# Antibody Fv design against arsenate reductase

The target was arsenate reductase from Gammaproteobacteria: MNITIYHNPGCSKSRKTLELIESRGVRPRIVEYLENPPAPDTLLRLAEMLGVPLAGLLRTSEGDFRESAEPVPMDDGQALSKWLHDHPRVLQRPIVVNEDQARAVVGRPPENVLELLAT

The starting Fv, numbered sequentially along each chain, was: VH: EVKLVESGGGLVKPGGSLKLSCTASGISFKFYLLSWVRQIPEKRLEWVASINSVGRTEYPDSVKGRFTISRDNVRNILYLQMSSLRSEDTALYYCARGRTLLYWGQGTLVTVSS VL: DIVMTQAAFSNPVTLGTSASISCRSTKSLLSSAGKAYLYWYLQKPGQSPQLLIYQLSNRLSGVPDRFSSSGSGTDFTLRISRVEAEDVGVYYCAQYPQLPYTFGGGTKLEIK

All structures and binding outcomes here were computed, and none was measured in an assay.

## Heavy-chain CDR-H1 and CDR-H2

Heavy-chain N52->H + S53->D with light-chain Y37->F reduced predicted binding. N52 had only grazed target Q101 and A102, S53 had grazed A102, and Y37 had no stable contact. The variant could not be placed reliably, and such marginal contacts did not explain why.

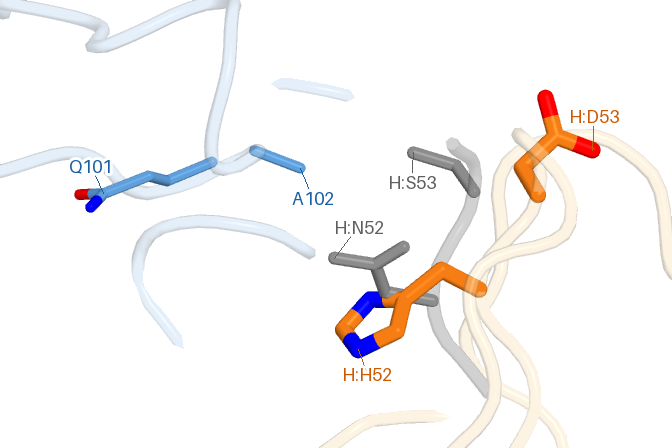
Heavy-chain N52->H + S53->D near target Q101 and A102, with old side chains in gray, new ones in orange and target residues in blue. Throughout, dashed lines are the polar contacts of just the one model drawn; the text goes by what most predictions agree on, which may be fewer bonds.

Heavy-chain F31->N + Y32->P + R56->K gave a large predicted loss. F31 had rested against target D41 and R45 and Y32 against E48, while R56 scarcely reached Q101. No dependable pose emerged. Removing neighboring rings and constraining the backbone with proline may have disrupted CDR-H1.

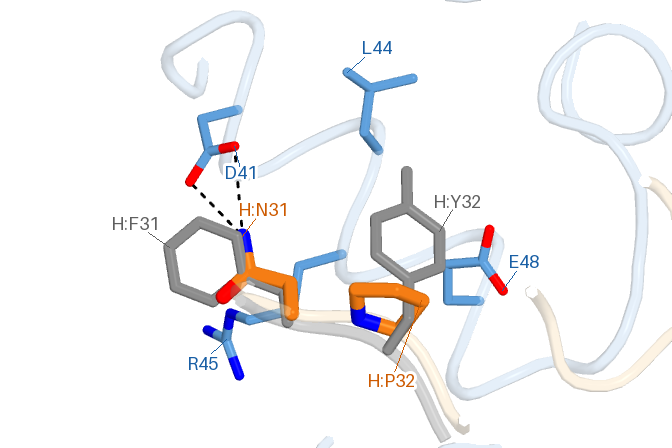
Heavy-chain F31->N + Y32->P with target D41, L44, R45 and E48.

Heavy-chain F31->L alone was computed to be unfavorable. Leucine kept the contact with target D41 but lost R45, suggesting that in this background the smaller side chain left part of the helix uncovered.

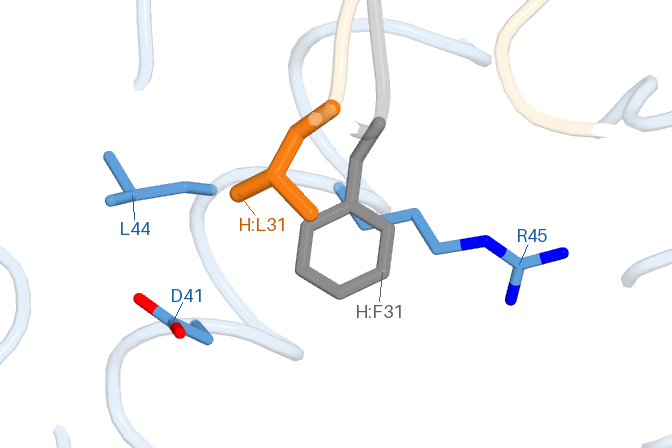
Heavy-chain F31->L with target D41, L44 and R45.

With heavy-chain Y32->H + N52->Y and light-chain L60->P, predicted binding fell sharply. Y32 had lain against target E48 and L60 against P53, while N52 was peripheral. Either packing contact could have suffered, but the new pose was too uncertain to tell.

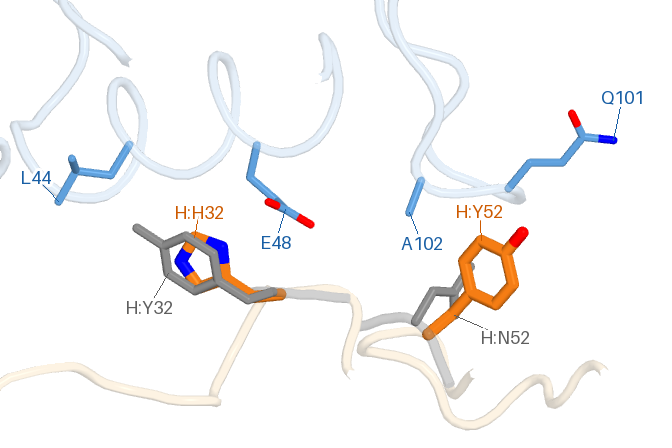
Heavy-chain Y32->H + N52->Y, overlaid on the parent pose, with target L44, E48, Q101 and A102.

## CDR-H3 and the target's G51–P53 loop

Heavy-chain T100->I improved predicted binding and was carried into the parent sequence. Threonine had contacted target G51 and V52, and isoleucine extended this to P53. Exchanging a hydroxyl for more hydrocarbon, while keeping the branched shape, probably suited this nonpolar loop.

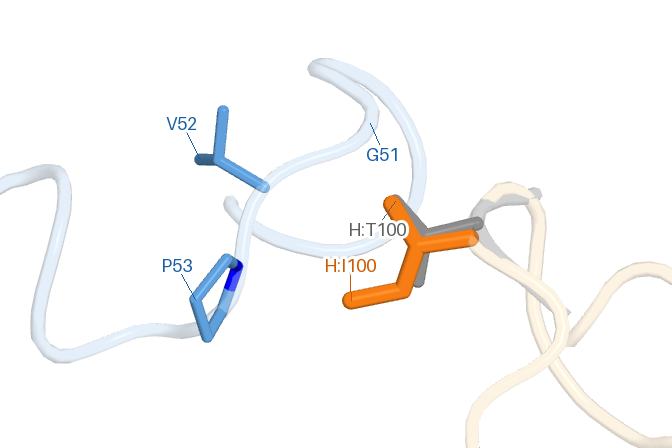
Heavy-chain T100->I with target G51, V52 and P53.

Heavy-chain F31->L + G98->F + I100->Y with light-chain S61->G was expected to hurt substantially. In the parent, F31 met target R45, G98 sat at the edge of E48, and I100 covered the loop. S61 hydrogen-bonded to the target's M74 backbone and touched D75. The variant had no reliable pose; the added rings may have crowded CDR-H3, and glycine lacked the serine hydroxyl.

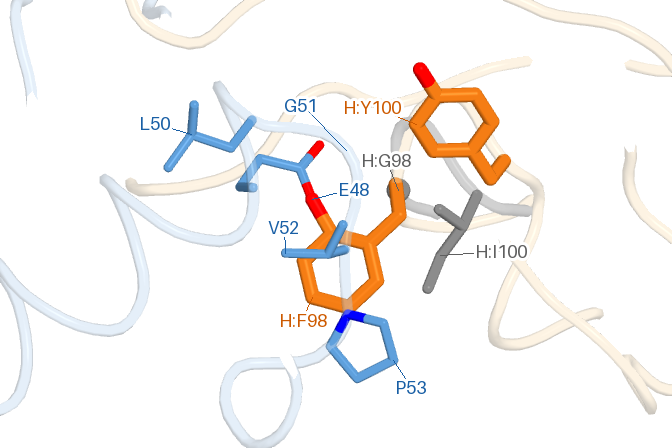
Heavy-chain I100->Y + G98->F with target E48, L50, G51, V52 and P53.

A large predicted loss also came from heavy-chain F31->D + I100->K with light-chain Y54->F. F31 had contacted target R45, while I100 and the framework residue Y54 shared V52 and P53. The binding mode became uncertain. Charges at former packing positions were a plausible cause, particularly lysine against the nonpolar loop.

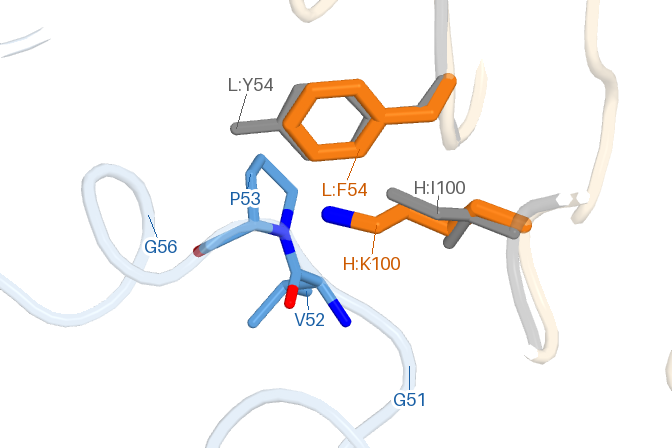
Heavy-chain I100->K + light-chain Y54->F, overlaid on the parent pose, with target G51, V52, P53 and G56.

Heavy-chain R99->K + L102->D with light-chain A36->T gave a predicted gain, and all three were retained. Like arginine, K99 touched target G51 and hydrogen-bonded to E48 through its own backbone. It gave up packing against E48 and M49 and exchanged a hydrogen bond to the target's A102 backbone for one to the M49 backbone. The slimmer cation may have fitted this helix end better. The other positions had no stable target contact before or after, though indirect effects remained possible.

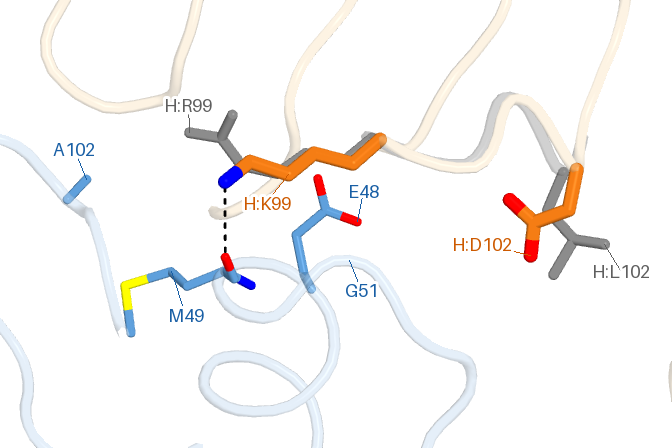
Heavy-chain R99->K + L102->D with target E48, M49, G51 and A102.

## Around target E48

Heavy-chain Y32->K with light-chain Y39->F + Y54->I greatly reduced predicted binding. These tyrosines had respectively leaned on target E48, brushed G51, and covered V52 and P53. No trustworthy pose remained. Lysine offered a charge complementary to E48, but that apparently could not offset the combined changes to the aromatic surface.

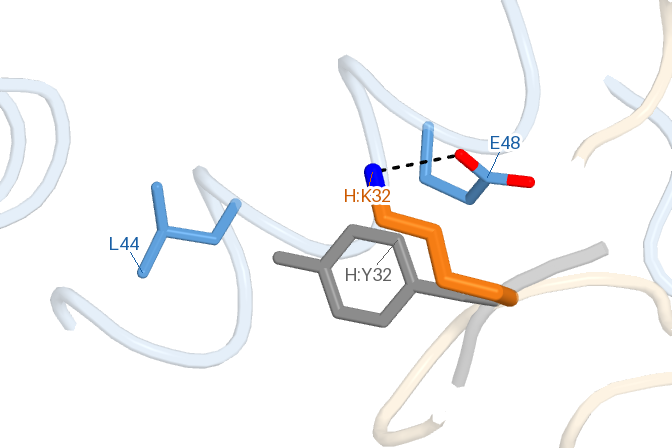
Heavy-chain Y32->K with target L44 and E48.

Heavy-chain F31->L + S53->L + G98->S was computed to be favorable and became the parent sequence. Position 31 shifted from target R45 to D41 and L44. Position 53, previously just within reach of target A102, now packed against R45 and E48. S98 hydrogen-bonded to E48, which glycine had only skimmed. F31->L had been unfavorable alone in an earlier background, so L53 may have compensated by covering R45, although no variant isolated that effect.

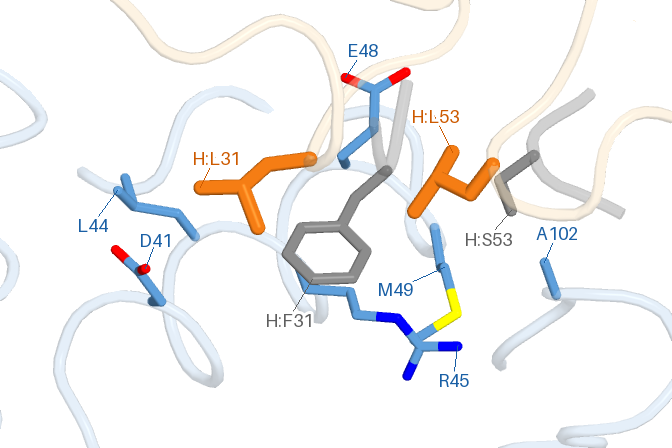
Heavy-chain F31->L + S53->L with target D41, L44, R45, E48, M49 and A102.

Predicted binding dropped steeply with heavy-chain Y32->I + R56->E and light-chain S32->A. Isoleucine still touched target E48, but E56 lost arginine's contact with Q101, and A32 lost serine's hydrogen bond to E115. Heavy-chain V54 also left target A102, and heavy-chain S98 lost its bond to E48. These scattered losses suggested a wider loosening of the interface.

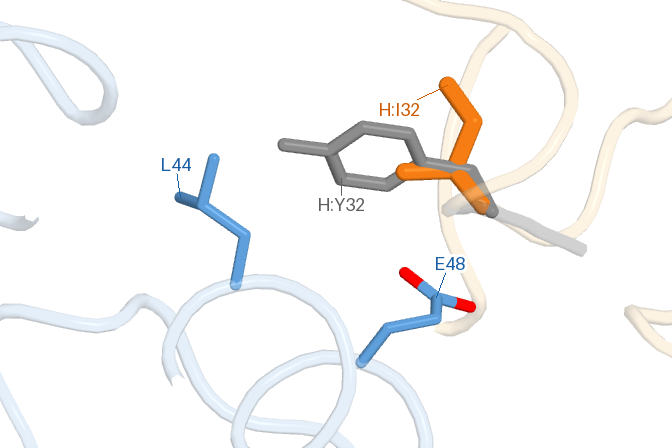
Heavy-chain Y32->I with target L44 and E48.

## Light-chain contacts and neighboring heavy-chain loops

Heavy-chain F29->I + L33->T with light-chain A33->I + P97->H was expected to help, and the set was adopted. Heavy-chain T33 kept its backbone hydrogen bond to target E48 and added one through its hydroxyl. Light-chain I33 packed against target N112 and E115, where alanine had hardly reached N112. Positions 29 and 97 stayed without stable contacts. Elsewhere, light-chain Q55 gained a bond to the target's G51 backbone, and heavy-chain R56 left Q101. The new bonding and packing plausibly contributed, but their shares were unresolved.

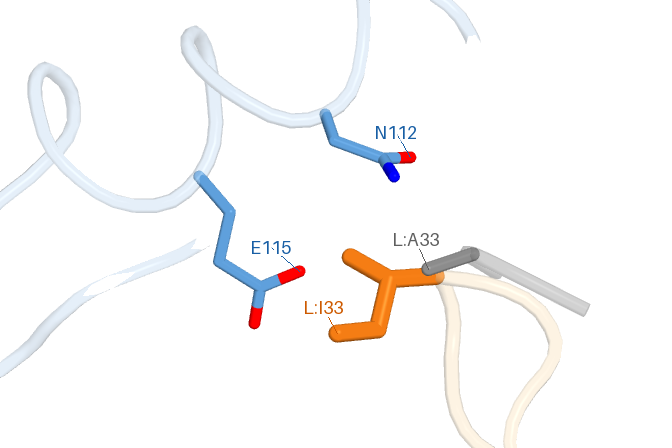
Light-chain A33->I with target N112 and E115.

Heavy-chain S98->D + K99->D with light-chain S32->P + L60->F was computed to be strongly unfavorable. S98 and K99 had hydrogen-bonded to target E48, K99 also to M49, and S32 to E115; L60 had rested on P53. The variant could not be positioned with confidence. Aspartates beside E48 probably introduced repulsion, while proline removed the hydroxyl available to E115.

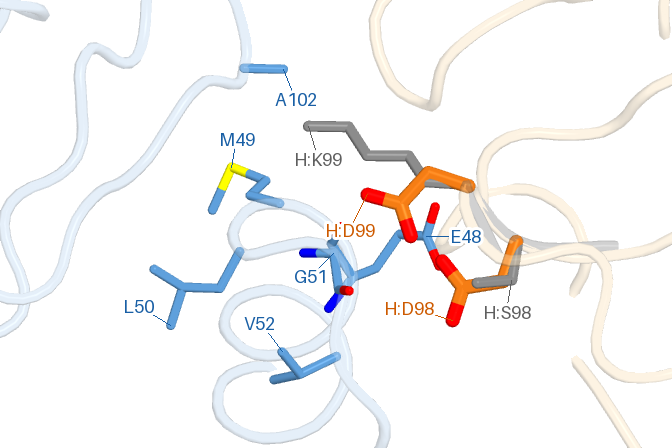
Heavy-chain K99->D + S98->D, overlaid on the parent pose, with target E48, M49, L50, G51, V52 and A102.

Heavy-chain G26->P + Y32->K + V54->I with light-chain Y54->W produced a predicted loss. Tryptophan added target G56 to V52 and P53, and I54 added Q101 to A102. P26 lost a faint contact with target Q78, which heavy-chain I27 picked up. However, K32 only grazed target E48, heavy-chain L53 left R45, and the hydrogen bonds from heavy-chain S98 to E48 and light-chain Q55 to G51 disappeared. Extra peripheral packing seemed a poor trade for these central contacts.

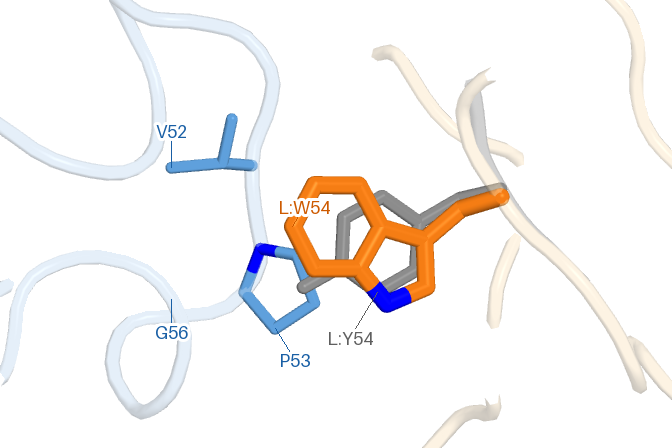
Light-chain Y54->W with target V52, P53 and G56.

## What the target favors

The best design had a confidently modelled interface and far better predicted binding than the start. It carried heavy-chain F29->I + F31->L + L33->T + S53->L + G98->S + R99->K + T100->I + L102->D and light-chain A33->I + A36->T + P97->H.

Its sequence was: VH: EVKLVESGGGLVKPGGSLKLSCTASGISIKLYTLSWVRQIPEKRLEWVASINLVGRTEYPDSVKGRFTISRDNVRNILYLQMSSLRSEDTALYYCARSKILDYWGQGTLVTVSS VL: DIVMTQAAFSNPVTLGTSASISCRSTKSLLSSIGKTYLYWYLQKPGQSPQLLIYQLSNRLSGVPDRFSSSGSGTDFTLRISRVEAEDVGVYYCAQYHQLPYTFGGGTKLEIK

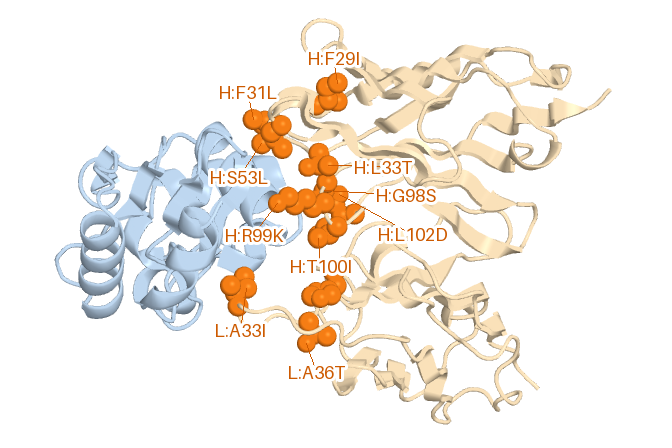
The whole complex, with the target in pale blue, the binder in pale orange and side chains that differ from the start as orange spheres.

The predictions favored surrounding target E48 with small hydroxyl side chains at heavy-chain 33 and 98, tyrosine at 32, and lysine at 99 reaching the target's M49 backbone. Leucines at heavy-chain 31 and 53 together covered target D41, L44 and R45, while heavy-chain V54 met A102.

The target's G51–P53 loop favored hydrophobic packing from heavy-chain I100, the only individually isolated gain, supported by light-chain Y54 and L60. At the edges, the best model used light-chain Q55 and S61 to bond to the target's G51 and M74 backbones, and light-chain S32 and I33 to engage E115 and N112.

The predictions argued against acidic or bulky residues at heavy-chain 98, an acid at 99, and charge or an aromatic ring at 100. Every variant replacing heavy-chain Y32 or light-chain Y54, S32 or L60 also lost predicted binding. These warnings all came from combined substitutions, so none established the cost of a single change.